# Mutating a minibinder against a tail assembly chaperone

Target, a tail assembly chaperone (possibly one domain of it): MSDLTPAQALGQPIDITLADGSTAGLRYSFRSLALLEQRFGSVTGIQNAIDQSGDGAAFGPLMDLIGAGLVGKQGGFTALVRHRVDAAGARTVEEIVYKRSSDGQELGDLLAPQFINEYADAMQTSLIGAFGTGSSGNDGAPVTTASPGLT

Starting binder: SSRREARERELLLLVVKRAVVRVKRYDVRVRGGGSEEGKKAIEELEEIEERLIEEIEIVRELLAQ

Modelled complex:
Amino acid sequence: MSDLTPAQALGQPIDITLADGSTAGLRYSFRSLALLEQRFGSVTGIQNAIDQSGDGAAFGPLMDLIGAGLVGKQGGFTALVRHRVDAAGARTVEEIVYKRSSDGQELGDLLAPQFINEYADAMQTSLIGAFGTGSSGNDGAPVTTASPGLT
Amino acid sequence: SSRREARERELLLLVVKRAVVRVKRYDVRVRGGGSEEGKKAIEELEEIEERLIEEIEIVRELLAQ
Repeated sequence: MSDLTPAQALGQPIDITLADGSTAGLRYSFRSLALLEQRFGSVTGIQNAIDQSGDGAAFGPLMDLIGAGLVGKQGGFTALVRHRVDAAGARTVEEIVYKRSSDGQELGDLLAPQFINEYADAMQTSLIGAFGTGSSGNDGAPVTTASPGLT
Repeated sequence: SSRREARERELLLLVVKRAVVRVKRYDVRVRGGGSEEGKKAIEELEEIEERLIEEIEIVRELLAQ
């Protein structure tokens, strides 16, 4: 039995609000996980990226996590590989850029900071749904949840 | 093996939870205005992140075996 709502247990997309007022469906598929593996190498790579943001919200990693879930018909985004030269001008690096298929706008211009809580909650819920098991059992003593947004 | 795959999924979910906690902390800082409720919420979120980091390390070590 899943801790998710019936719709979330069925893996339906979760809509998020973009900066232009439109919505995009967030859902993690095998393709999404492959994109995350390509971007971060491993789950440890995600953690390292968060560590590198210091005390910040880790907006870069967050954007990439969201982008991977928006690729496809439900989200309307496409993943592209782009080469850029670092700030010193010495290295070419590959990065994944997520662009909305309908107009080519980049995801970084379409995420509104005022909705950042919505994005985080949708991401967490969608990933739980993608694995199909969620956190069953209990929300026991190991984590005394005092945060309104964590659960 | 399927056990390893389950642990890899667990690790991903834990790291995502950590990222969410970071976002919640940021949101409280920006929108809470330094209120006593906001300060308390930040402290609780920091404690949650510390536990998540410890849990993540445990799972990573199991995967390395």

The binder's first helix lies across a largely nonpolar target surface that includes Val43, Ile46, Ile50, Leu62, Ala120, Met123, Leu127 and Phe131. Around it sit the target's Asp51, Asn117 and Asp121, and a loop running from Gly54 to Ala58. All structures here are modeled, so every binding effect is a prediction, not a measurement.

## 1. L12I, R22K

Binder Leu12 rests on target Val43 and Phe131. Binder Arg22 touches Ile50 and Ala57 and hydrogen-bonds to the backbone of Gly54 and Gly56.

This mutant is predicted to bind less tightly than the starting design. Ile12 loses Phe131, and Lys22 loses Ala57 and Gly56. Either loss could be responsible, and neither mutation is kept.

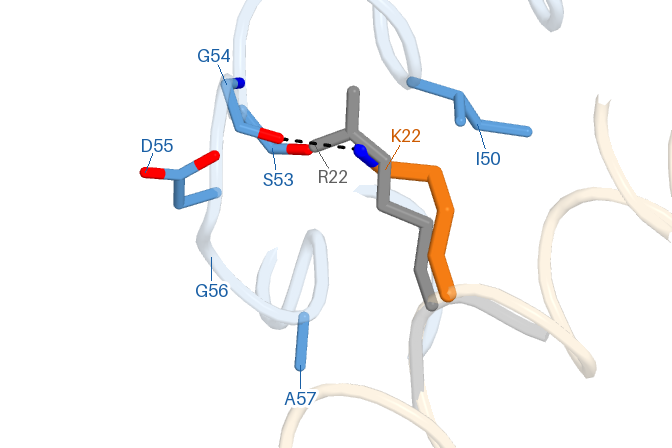
R22K beside target Ile50 and Ser53 to Ala57, with the old side chain gray, the new one orange and target residues blue. These views use one predicted model apiece and draw its polar contacts as dashes; the description keeps to bonds found in a majority of the models.

## 2. K24Y

Binder Lys24 hydrogen-bonds to target Asn117 and forms a salt bridge with Asp121.

After K24Y, predicted affinity is about level with the starting design, which stays. The pose shifts, and tyrosine leans on Asn117 while hydrogen-bonding to Asp121, perhaps making up for the salt bridge.

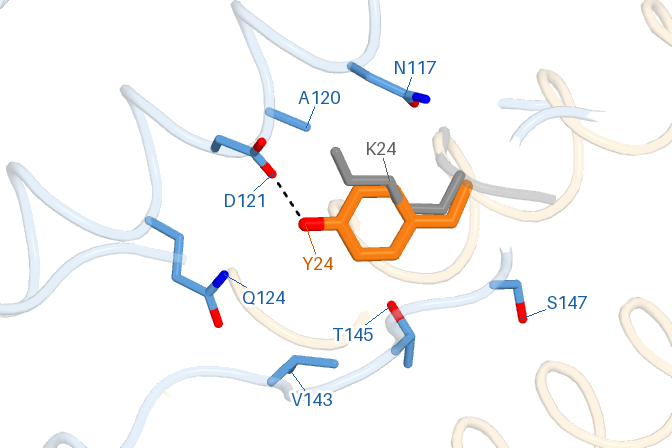
K24Y near target Asn117, Ala120, Asp121 and Gln124.

## 3. V16D, Y26L

Binder Val16 sits against target Met123 and Leu127, and Tyr26 against Ala57 and Phe59.

The pair greatly diminishes predicted binding and is dropped. No reliable pose emerges. Burying a carboxylate among nonpolar residues is probably costly, though losing the aromatic ring may contribute.

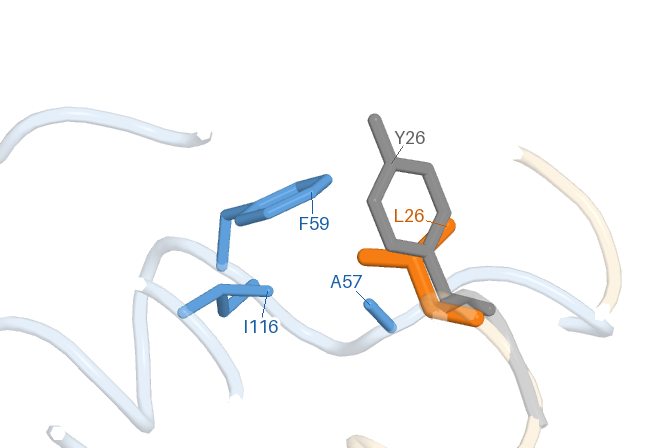
Y26L overlaid on the earlier pose, with target Ala57, Phe59 and Ile116.

## 4. V15L

Binder Val15 nestles against target Val43, Ile46 and Gln47.

The binding outlook is likely negative, so valine stays. Leucine touches the same residues, leaving the loss unexplained by contacts; its extra length may fit poorly.

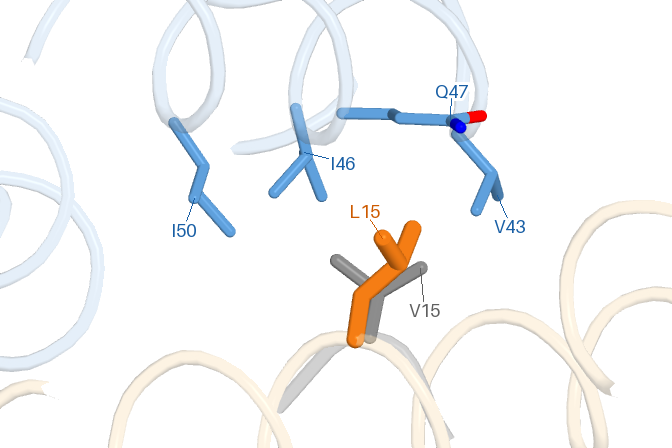
V15L among target Val43, Ile46, Gln47 and Ile50.

## 5. L12Y, L13M

Binder Leu12 touches target Val43 and Phe131, while Leu13 covers Leu127, Ile128 and Phe131.

With these mutations, the binder is expected to bind less strongly, and both leucines stay. Tyr12 adds Ile46 and Leu127, while Met13 gives up Leu127. A bulky ring or a more flexible methionine may outweigh the added contact.

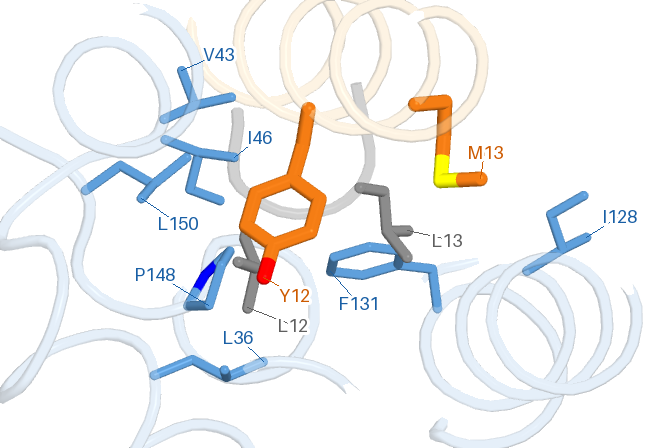
L12Y and L13M with target Val43, Ile46, Ile128 and Phe131.

## 6. A19H

Binder Ala19 only grazes target Ile50 and Leu65.

Modeling shows a gain in complex formation, and A19H becomes the best design so far. Histidine contacts Ile50, Ala58, Pro61 and Leu62 and hydrogen-bonds to the backbone of Ala57 and Ala58. The pose shifts and sheds some contacts elsewhere, but filling the space alanine left apparently outweighs that.

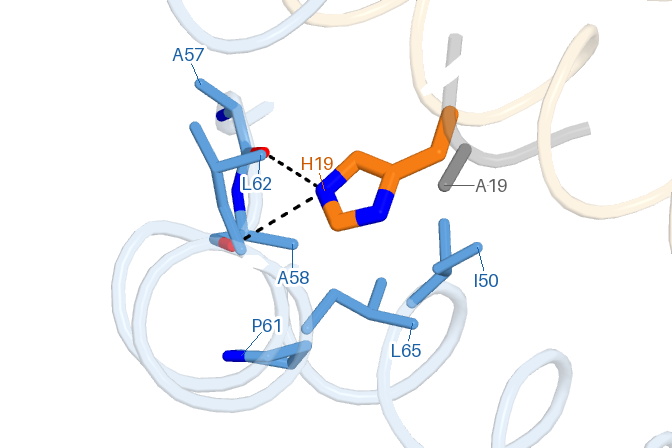
A19H among target Ile50, Ala57, Ala58, Pro61, Leu62 and Leu65.

## 7. R9I, D27S

Binder Arg9 lies against target Phe131, and Asp27 against Asn117.

This mutant is predicted to bind more tightly than the best design so far, and both mutations carry forward. Ile9 keeps the Phe131 contact, although Leu12 loses it, and Ser27 hydrogen-bonds to Asn117. A nonpolar partner may suit the phenyl ring, and a small hydroxyl the amide, but their contributions cannot be separated.

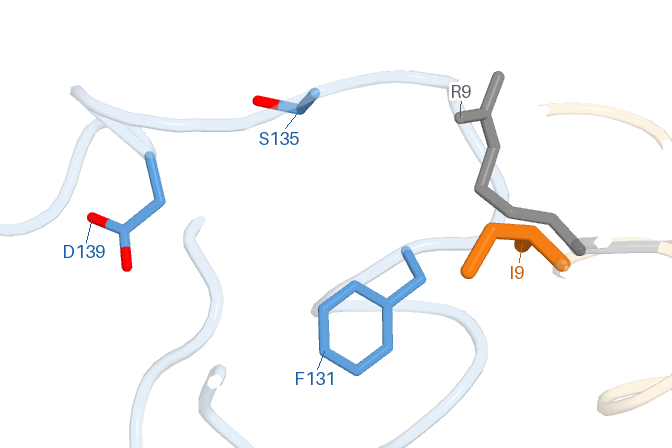
R9I with target Phe131, Ser135 and Asp139.

## 8. V23I

Binder Val23 touches target Ile116 and Ala120.

After V23I, computed affinity is essentially unchanged, so valine stays. Isoleucine also reaches Leu62, while binder Arg25 loses its hydrogen bond to the Asp55 backbone. The site seems to accept an extra methyl without rewarding it.

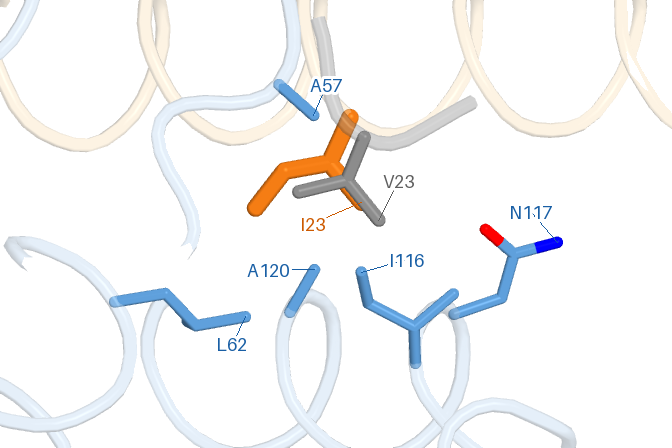
V23I near target Leu62, Ile116 and Ala120.

## 9. E10R

Binder Glu10 has no consistent contact with the target.

Judged against the best design so far, E10R confers no real change in predicted binding and is not kept. Arginine finds no lasting partner either, which probably explains why reversing the charge matters little.

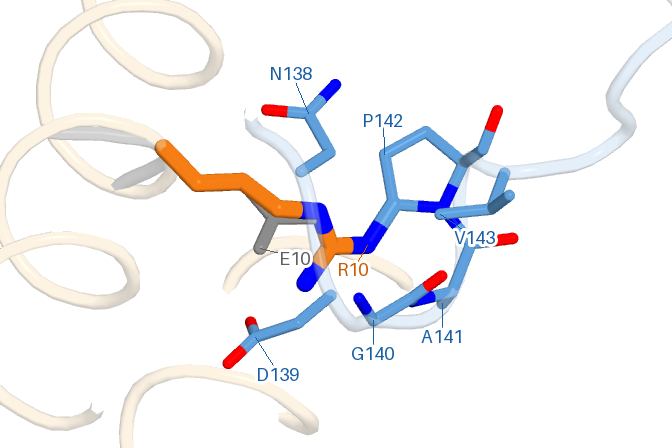
E10R with target Asn138 to Val143, the old binder overlaid on the new pose.

## 10. V20L, K24H

Binder Val20 rests on target Ala120 and Gln124. Lys24 lies along Asn117 and pairs with Asp121.

The predicted outlook is strongly negative, and both mutations are dropped. Leu20 keeps the same neighbors, while His24 loses Asn117 and trades the salt bridge for a hydrogen bond. Since Tyr24 managed without that bridge, crowding by Leu20 is a plausible, unproven cause.

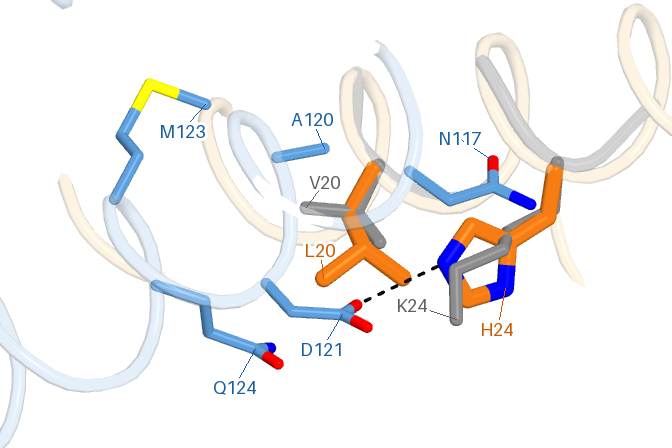
V20L and K24H near target Asn117, Ala120, Asp121 and Gln124.

## 11. V21T, R22K

Binder Val21 makes no lasting target contact. Arg22 now touches target Ile50 and hydrogen-bonds to Ser53 and the Gly54 and Gly56 backbone.

So mutated, the binder is expected to bind about as strongly, and neither change is kept. Thr21 remains uninvolved, and Lys22 reproduces arginine's contacts. Lysine therefore seems adequate here, hinting that mutant 1 suffered from L12I or from its different pose.

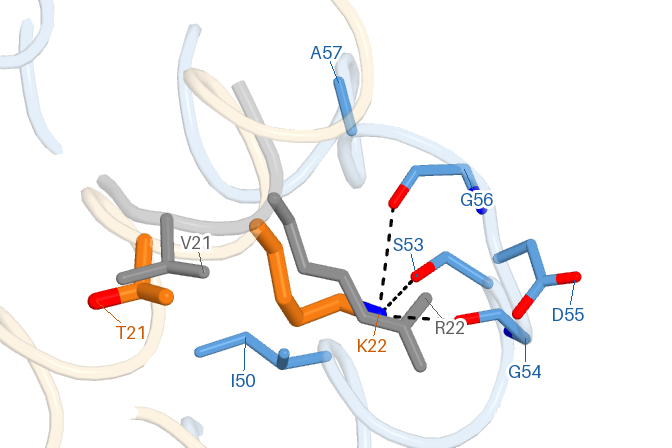
R22K and V21T with target Ile50 and Ser53 to Ala57.

## 12. R18P, R22L

Binder Arg18 forms a salt bridge with target Asp51, and Arg22 hydrogen-bonds to Ser53 and the adjoining loop.

The modeled consequence is a large loss in binding, and both arginines stay. The mutant has no dependable pose. Proline may distort the helix, and leucine's side chain cannot hydrogen-bond to the loop.

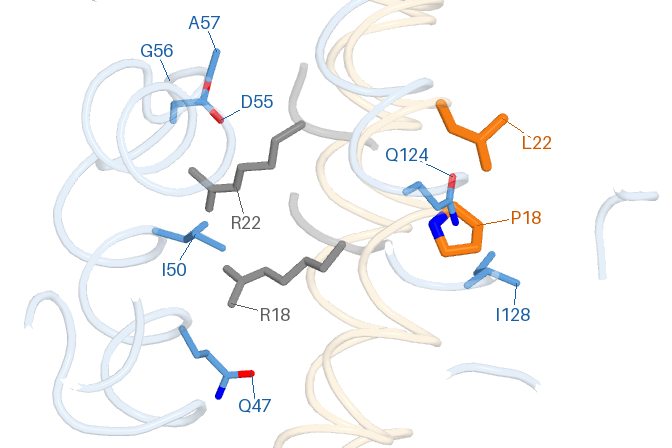
R18P and R22L overlaid on the earlier pose, with target Gln47, Ile50 and Asp55 to Ala57.

## 13. K17P, H19L

Binder Lys17 brushes target Gln124. His19 fits among Ile50, Ala58, Pro61 and Leu62, hydrogen-bonding to the loop backbone.

This mutant is predicted to bind about as tightly as the best design so far, which stands. Pro17 stays peripheral and is surprisingly well tolerated. Leu19 contacts Ile50, Leu62 and Met123 without hydrogen bonds, suggesting that filling this space matters more than polarity.

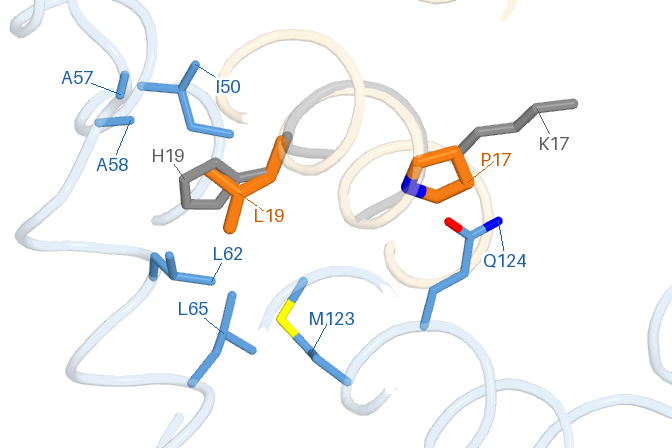
H19L and K17P with target Ile50, Leu62, Met123 and Gln124.

## 14. Y26V, E57L

Binder Tyr26 lies on target Ala57 and Phe59. Glu57, on the binder's second helix, skims target Gln47.

After these mutations, predicted affinity falls, and neither is kept. Val26 touches Gly56 and Ala57 but misses Phe59, binder Arg22 loses Ile50, and Leu57 has no steady partner. The missing aromatic contact is the likelier cause.

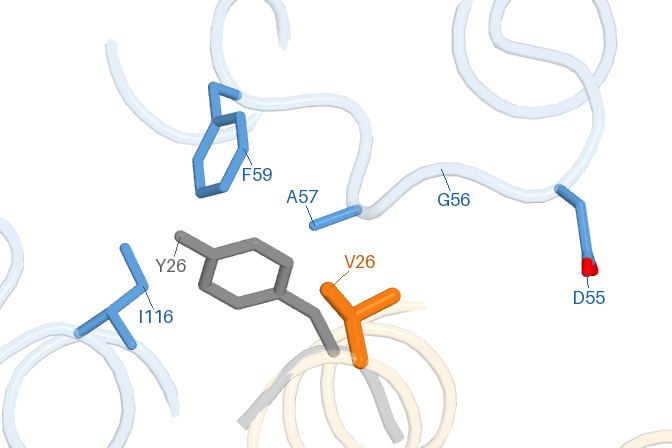
Y26V with target Gly56, Ala57 and Phe59.

## 15. V23I, Y26I

Binder Val23 contacts target Ile116 and Ala120, and Tyr26 contacts Ala57 and Phe59.

Together the mutations sharply diminish predicted binding and are dropped. The pose becomes uncertain. V23I alone was neutral, which points to Y26I or the combination; isoleucine probably cannot replace the ring against Phe59.

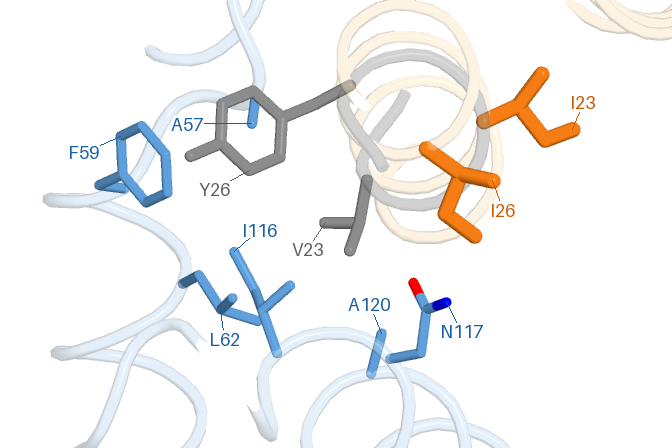
V23I and Y26I overlaid on the earlier pose, with target Ala57, Phe59, Ile116 and Ala120.

## 16. K17A

Binder Lys17 makes only glancing contact with target Gln124.

The binding outlook is likely neutral, and lysine stays. Alanine is equally marginal, consistent with a side chain that contributes little.

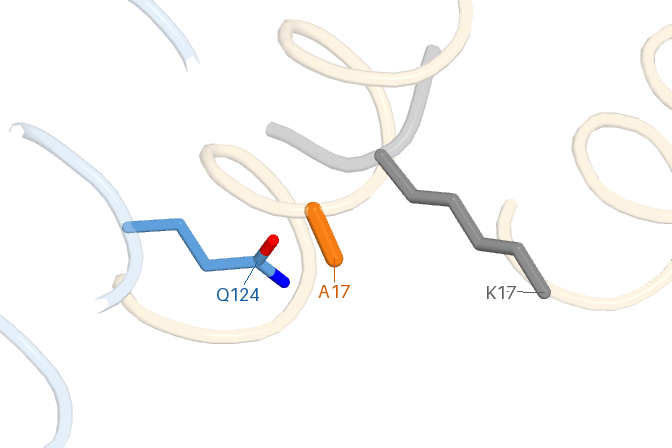
K17A beside target Gln124.

## 17. E8Q, R22E

Binder Glu8 grazes target Val43. Arg22 touches Ile50 and hydrogen-bonds to Ser53, Gly54 and Gly56.

With these mutations, the binder is expected to bind much less strongly, and both are dropped. Gln8 remains marginal, while Glu22 loses the hydrogen bonds and sits close to target Asp51. Those losses and repulsion between like charges probably dominate.

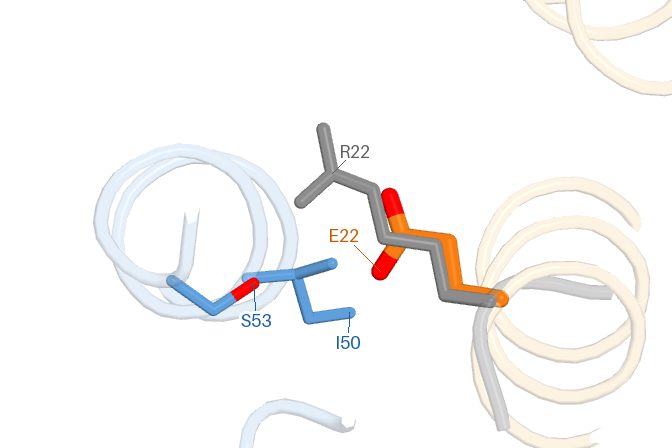
R22E with target Ile50 and Ser53, the old binder overlaid on the new pose.

## 18. R18W

Binder Arg18 pairs with target Asp51.

Modeling shows no real difference in complex formation, so arginine stays. Tryptophan spreads over Gln47, Ile50 and Asp51, perhaps replacing the salt bridge with surface contact.

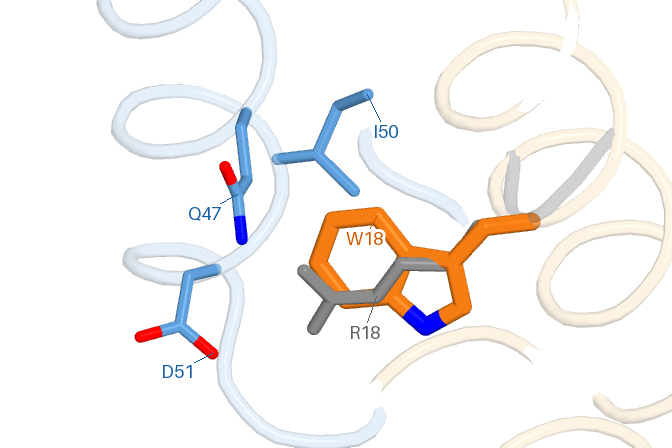
R18W against target Gln47, Ile50 and Asp51.

## What this target wants

The best design overall is mutant 7, carrying R9I, A19H and D27S. It has a confidently modeled interface and is predicted to bind far better than the start.

Final binder: SSRREAREIELLLLVVKRHVVRVKRYSVRVRGGGSEEGKKAIEELEEIEERLIEEIEIVRELLAQ

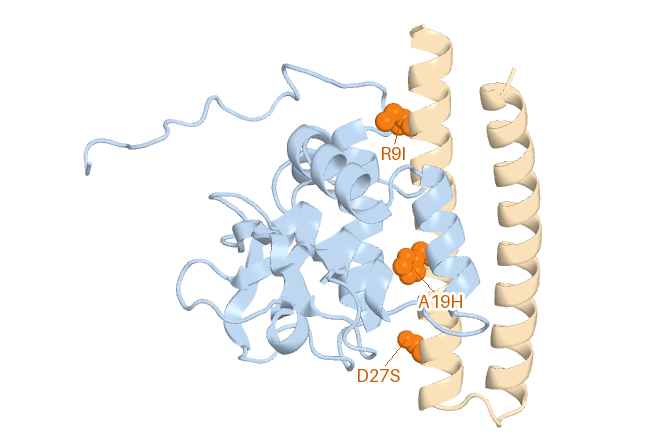
The final complex, with the target pale blue, the binder pale orange and the side chains changed by R9I, A19H and D27S as orange spheres.

The predictions favor a nonpolar stripe along the binder's first helix: leucines at 12 and 13, valines at 15, 16 and 20, and valine or isoleucine at 23. Position 19 benefits from more than alanine, with histidine or apparently leucine filling the space by target Ile50 and Leu62. Ile9 and Ser27 are favored as a pair.

Beside the target's loop, the models prefer a long, positive hydrogen-bond donor at binder position 22 and tyrosine at 26, against target Phe59. Positions 18 and 24 accept either their salt bridges or the aromatic replacements Trp18 and Tyr24, while 10, 17 and 21 appear permissive.

The predictions argue against leucine at 15. On the less direct evidence of paired mutations, they also disfavor extra bulk at 12 or 20, acidic residues at 16 or 22, aliphatic replacements at 26, and Pro18 combined with Leu22.